# Exploring a minibinder's interface with a cupin protein

The target is a cupin type-2 domain-containing protein from Halobacteria, possibly a single domain of it. Its binding site combines hydrophobic and histidine side chains on strands with glycine-rich loops.

Target sequence: MEKLSVDDVESDGMGAADRRGLSEPLNTSDLAINYYHLQPGEGFSGGLHAHMDQEELFFVIDGEATFELPDETVTVGEREAIRFAPGEFQRGSNESDSDLTALALGAPRDSEDVRVPQPCPEGDSDDMRIRFGEGEMTLVCPECGTELEG

The binder has 65 residues, forming two helices and a short tail.

Starting design: DSLEEMREMFSEIAENFERRIRELREKIKNSDDEDEKEELREKLRRLMRLYAMFQRFFKHGFFFV

Co-folded model of the target and the binder:
């Protein structure tokens, strides 16, 4: 059994947002858990993305979150939750005038297949997989393996 | 510790993006061929968009889900 206060966890959002990873200090095996404190204009992510191998859930503690989907925008208020199935594209942010606090949860804990809505240059896929390796970040077509030069 | 290793990897990626941008700008500056310059400018625009994506996702801790 592990217990923590969010106030005792260091922020790791690199200055873009107050993001605090809870999974490591809680020693979770199956759950990703992050705490967010977003000022007006800040976001949960850098853009539209989908986890092909992980479901995500956001629970709003206080304030209002706005989620951009491919075809609509959805607001999520205090004590409300939204879930994204594997493969659903979303971008969450604070478009309100007040601070937002929320939990983000993912299962399984690790996601290895993250897509962005960049079409494959060969036309074989509507999205590209983010790949890291050898000091680089690239986008790779999940169907044909074509890489976008970065 | 794994967070430190991730920060070091991202720092290396950022340095490589910045180096490649500088190299492309020098090639454009030194080229006498307008068709070559336009091809190099397209490569530079793509590289800068990819770097901006990396910076946005890195700043939000996206890679620590």
């Amino acid at each position: 059994m592990e217990k923590l206060s969010v106030d005792d966890v260091e922020s790791d959002g690199m200055g873009a947002a107050d993001r605090r990873g809870l999974s490591e200090p809680l020693n979770t095996s199956d759950l990703a858990i992050n705490y967010y404190h977003l000022q007006p204009g800040e976001g949960f992510s850098g853009g539209l993305h989908a986890h092909m191998d992980q479901e995500e859930l956001f629970f709003v503690i206080d304030g209002e979150a706005t989620f951009e989907l491919p075809d609509e925008t959805v607001t999520v208020g205090e004590r409300e939750a939204i879930r994204f199935a594997p493969g659903e594209f979303q971008r969450g942010s604070n478009e309100s005038d007040s601070d937002l606090t929320a939990l983000a949860l993912g299962a399984p804990r690790d996601s290895e297949d993250v897509r962005v809505p960049q079409p494959c240059p060969e036309g074989d896929s509507d999205d590209m997989r983010i790949r890291f390796g050898e000091g680089e970040m690239t986008l790779v077509c999940p169907e044909c393996g074509t890489e976008l030069e970065g | 510790d794994s967070l430190e290793e991730m920060r070091e990897m991202f720092s290396e990626i950022a340095e490589n993006f910045e180096r490649r941008i500088r190299e492309l700008r020098e090639k454009i500056k030194n080229s006498d061929d307008e068709d070559e310059k336009e091809e190099l400018r397209e490569k530079l625009r793509r590289l800068m968009r990819l770097y901006a994506m990396f910076q946005r996702f890195f700043k939000h801790g996206f890679f620590f889900v």

All structures and outcomes here are computed rather than measured, so read every effect on binding as a prediction.

## F17W and R20K

What happens when helix 1 takes F17W and R20K? Predicted binding is greatly reduced. Binder F17 originally rests against target M137, while R20 only grazes the target. Tryptophan may be too bulky, but the candidate has no reliable pose to confirm this.

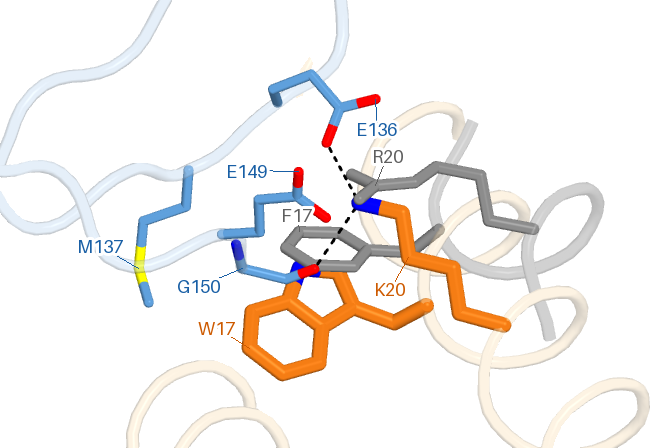
F17W and R20K, with old side chains gray, new ones orange, and target E136, M137, E149 and G150 blue. Dashes in these pictures mark polar contacts in a single prediction; the text counts only contacts that most of the models share.

## R7M, N16T, F54V and K59M

How do R7M, N16T, F54V and K59M fare across the helices? They are predicted to weaken binding sharply. Originally, N16 hydrogen-bonds to the backbone of target G135, while R7, F54 and K59 meet target M14, M137 and A16, respectively. The shorter threonine and valine may not reach, though the new placement is uncertain.

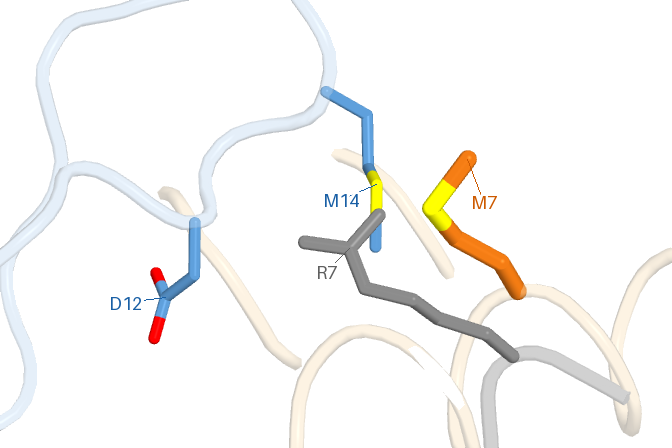
R7M, overlaid on the earlier pose, with target D12 and M14.

## F64Y

What does the added hydroxyl of F64Y do in the tail? It is expected to reduce affinity greatly. Binder F64 touches target M14, and its backbone hydrogen-bonds to target R19. Burying a hydroxyl may be costly, but no dependable pose shows the cause.

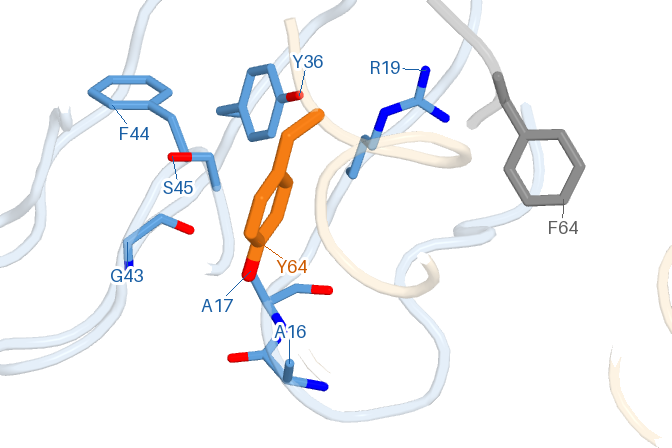
F64Y, overlaid on the earlier pose, with target R19, Y36 and F44.

## R20S, F57A, H60Y and F62L

Where do R20S, F57A, H60Y and F62L take the design? By the model, it is far less likely to bind, and its pose is unresolved. Binder F57 and H60 had covered the loop around target G46, with F62 against target H49, H51 and V114. Losing two phenyl rings plausibly erodes that packing.

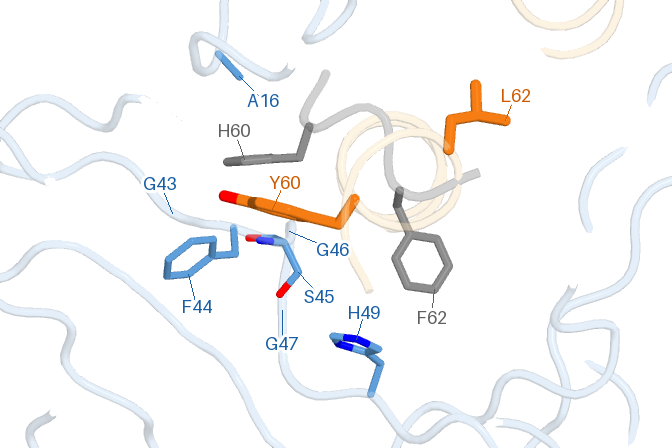
H60Y and F62L, overlaid on the earlier pose, with target A16, G46 and H49.

## S2V, R7M, R56V and F58H

What about S2V, R7M, R56V and F58H? Predicted binding is reduced. Binder R7 and F58 had both contacted target M14, and R56 lay against target G46. Without a trustworthy new pose, the cause stays open.

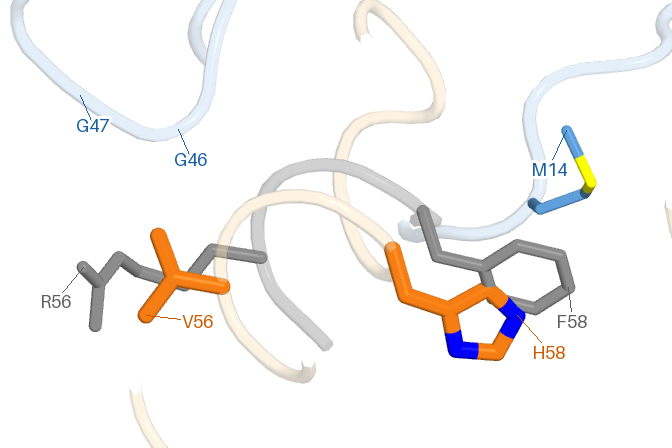
R56V and F58H with target M14, G46 and G47.

## S2T, M9L, R46K and F57A

Do S2T, M9L, R46K and F57A make a difference? They are expected to reduce affinity severely, and no clear pose emerges. The first three positions had little or no target contact, so suspicion falls on losing the F57 ring from target G46, G47, H49 and V116. The starting design remains the current lead.

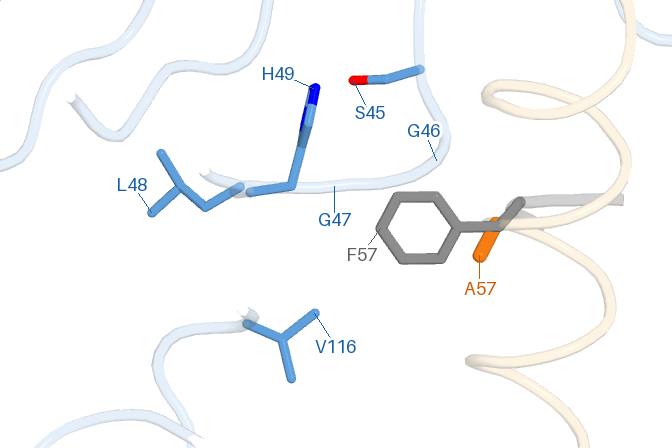
F57A, overlaid on the earlier pose, with target G46, G47, H49 and V116.

## R46N

What follows from R46N alone in helix 2? It is predicted to strengthen binding and becomes the current lead. Arginine merely brushed target E149, whereas asparagine hydrogen-bonds to that residue's backbone and lies against target L148. A short amide seems to fit this end of the target. Binder K43 and L50 also gain contacts nearby, although F10 leaves target F132 and L50 leaves target M137.

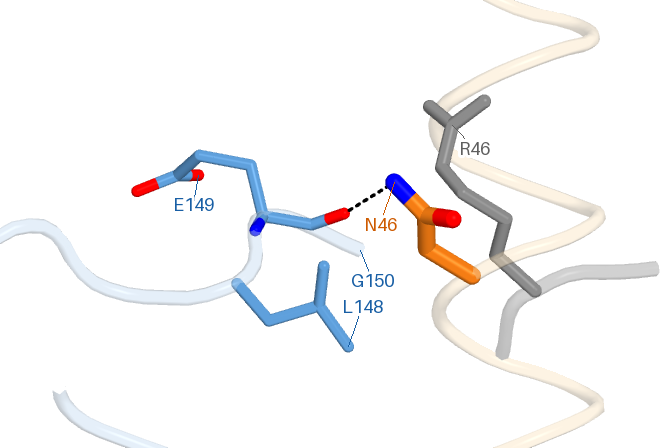
R46N with target L148, E149 and G150.

## H60Y

How does H60Y play out at the end of helix 2? The candidate is less likely to bind, by the model. Tyrosine keeps histidine's partners and adds target E42, while binder F62 loses target H51. These contacts do not clearly explain the decline.

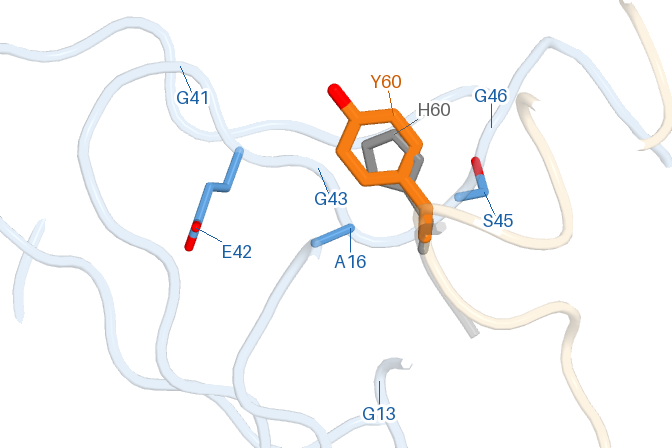
H60Y with target A16, E42, G43, S45 and G46.

## F58R and P63 from F63P

What comes of replacing two phenylalanines through F58R and F63P? Predicted binding is improved, and both mutations carry forward. The pose shifts: binder position 63 trades target I130 and F132 for H49 and V114. Binder R58 largely releases target M14, which M6 and F10 now cover, and G61 replaces R56 in hydrogen-bonding to the backbone of target G46. Proline may stiffen the tail usefully, though neither mutation is tested alone.

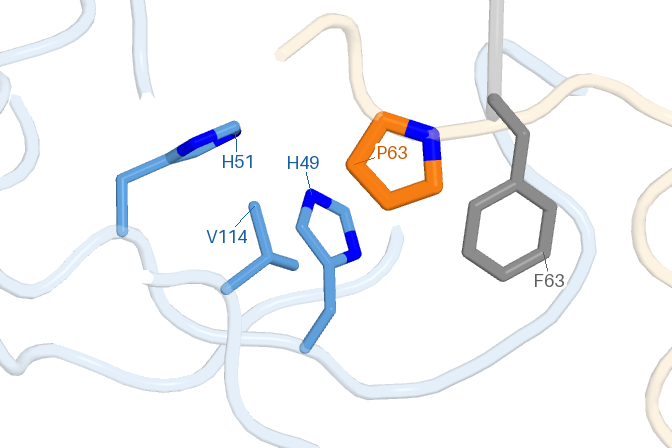
F63P, with the old binder overlaid on the new pose, beside target H49, H51 and V114.

## L3P, S31A, K43R and V65N

How does the current lead respond to L3P, S31A, K43R and V65N? Together they are expected to enhance affinity, and all are kept. Where valine had no stable partner, binder N65 touches target A32 and hydrogen-bonds to target Q54. Binder R43 bonds to the backbone of target G150, a residue lysine only skimmed. These polar anchors may share the credit.

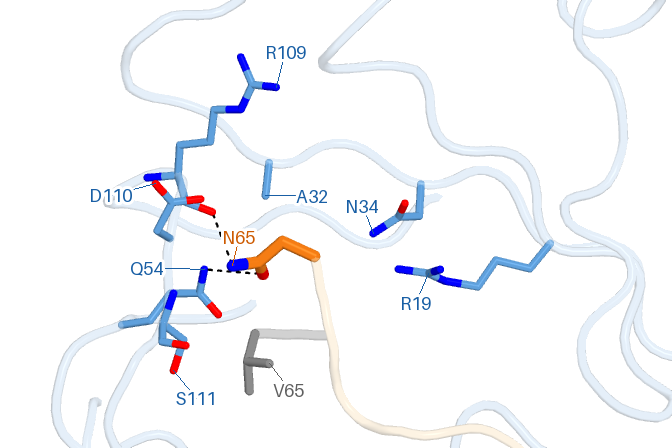
V65N, with the old binder overlaid on the new pose, beside target A32 and Q54.

## F54M and P63H

What do F54M and P63H bring? Predicted binding is much reduced. Methionine preserves the contact with target M137, but histidine abandons target H49 and V114, and binder G61 loses its backbone bond. The tail looks the likelier cause.

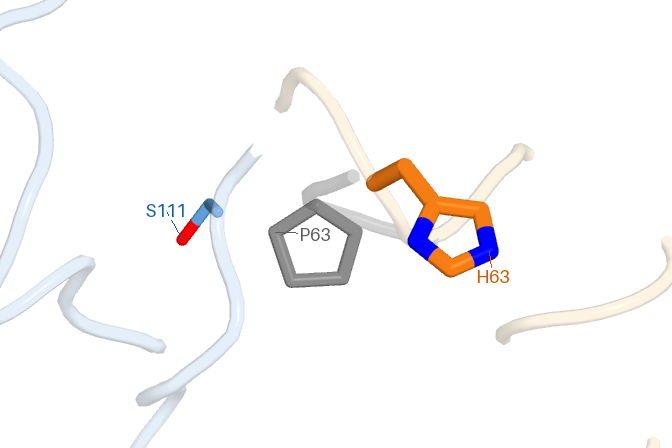
P63H, with the old binder overlaid on the new pose, beside target S111.

## N46F, R49M, G61Y and N65L

How do the more hydrophobic N46F, R49M, G61Y and N65L perform? They are predicted to weaken binding substantially. Despite new packing, binder positions 46, 61 and 64 lose their hydrogen bonds to target E149, G46 and R19, respectively. Added nonpolar surface apparently cannot compensate.

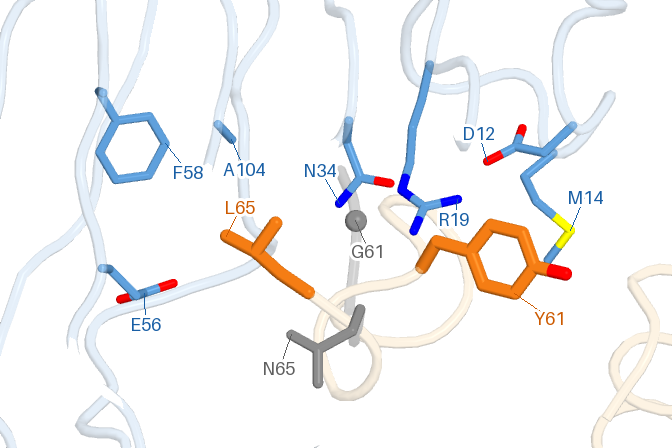
G61Y and N65L with target M14, R19, N34 and E56.

## F17Y

Does F17Y matter in helix 1? It is expected to reduce affinity. Packing against target M137 gives way to a hydrogen bond with its backbone, which may not repay the cost of stripping water from the hydroxyl.

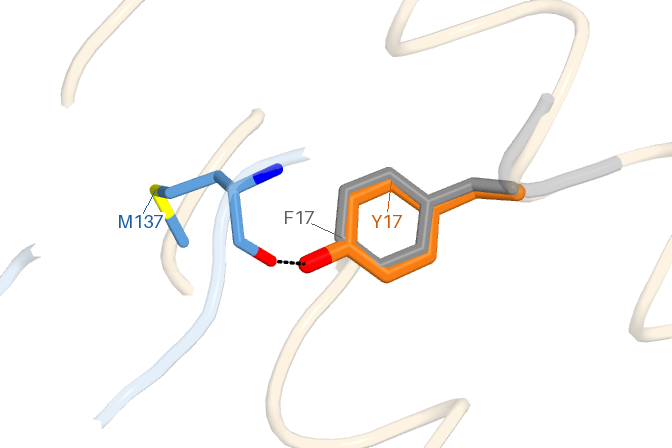
F17Y with target M137.

## R43K and L50N

What if helix 2 carries R43K and L50N? The model makes binding far less likely. Lysine loses the bond to target G150, asparagine keeps target L139 but not L148, and binder N46 loses its hydrogen bond. Both mutations may loosen the hold on the target's C-terminus.

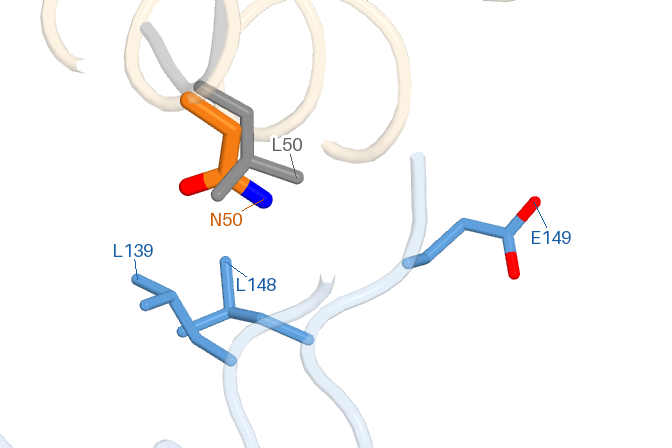
L50N with target L139, L148 and E149.

## P63S

How does the tail take P63S? Predicted binding is sharply reduced. Serine makes a backbone hydrogen bond with target H51, but proline's packing on target H49 and V114 disappears, as do the backbone bonds of binder G61 and F64. This single mutation suggests that proline both fills a patch and positions its neighbors.

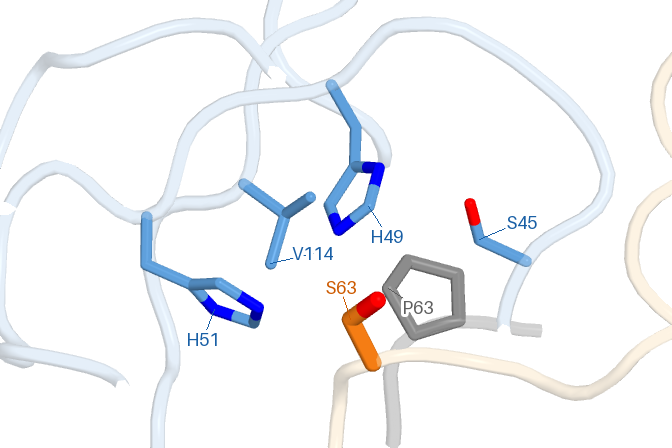
P63S with target H49, H51 and V114.

## L47R and L50V

What is the effect of L47R and L50V? Predicted binding is essentially unchanged, so the current lead stays. Valine retains target L139 and L148. Binder R47 forms a salt bridge with target E149 while N46 loses its bond there, perhaps an even trade.

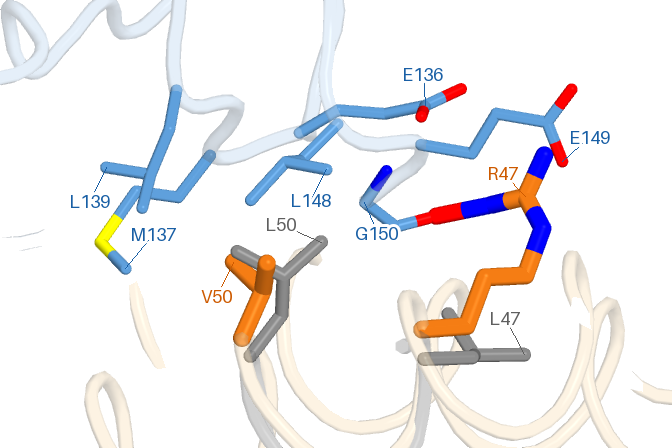
L47R and L50V with target L139, L148 and E149.

## M6L and M53A

How do M6L and M53A compare with the current lead? They are expected to reduce affinity markedly. Leucine still meets target M14, but alanine cannot reach target V116, M137 and L139 as methionine did. The resulting gap is the probable cause.

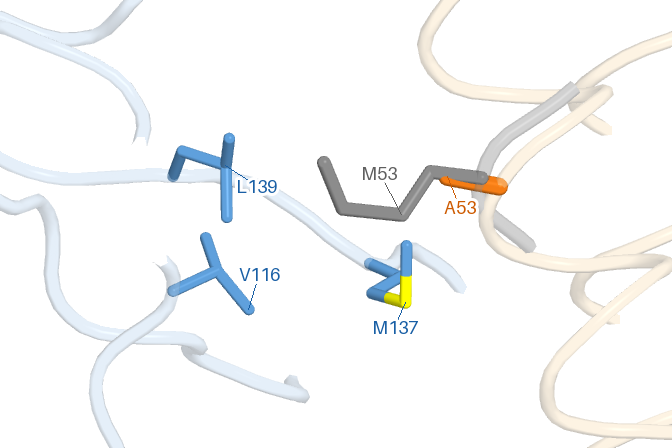
M53A with target V116, M137 and L139.

## L50F and F57A

What happens when L50F and F57A move a ring along helix 2? The pair is predicted to weaken binding greatly. Alanine gives up the packing on target G46, G47 and V116. Binder F50 loses target L148, and R43 and N46 shed contacts nearby, so either mutation could contribute.

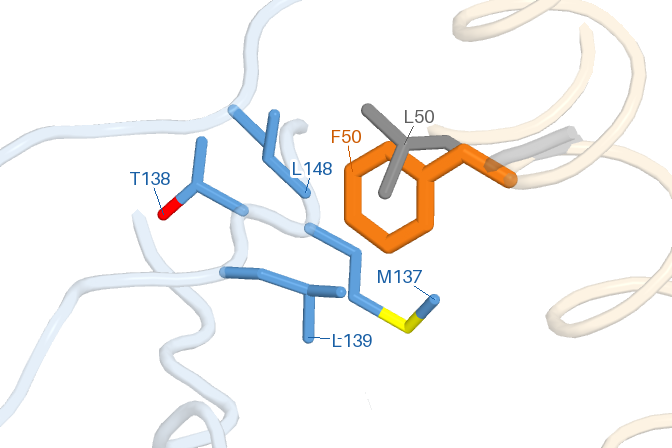
L50F with target L139 and L148.

## The resulting design

The best design overall combines L3P, S31A, K43R, R46N, F58R, F63P and V65N. Its predicted binding is far better than the starting design's, and its interface is modeled with confidence.

Final sequence: DSPEEMREMFSEIAENFERRIRELREKIKNADDEDEKEELRERLRNLMRLYAMFQRFRKHGFPFN

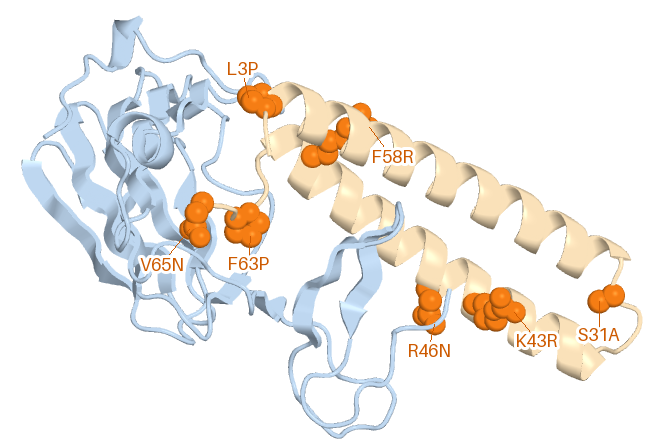
The final complex, with the target pale blue, the binder pale orange and mutated side chains as orange spheres.

## What this target wants

The predictions favor a hydrophobic center: binder F17 and F54 on target M137, M53 across target V116, M137 and L139, and the F57 ring over target G46 and G47. An aliphatic side chain at binder position 50 suits target L139 and L148.

At the edges, they favor polar anchors, with binder N46 and R43 bonding to the target's C-terminal backbone and N65 to target Q54. The tail does best with proline at 63, alongside G61 and F64.

They argue against tyrosine at binder positions 17, 60 and 64, and against replacing P63. Alanine at 53 or 57 also looks best avoided, although that evidence comes only from combined mutations.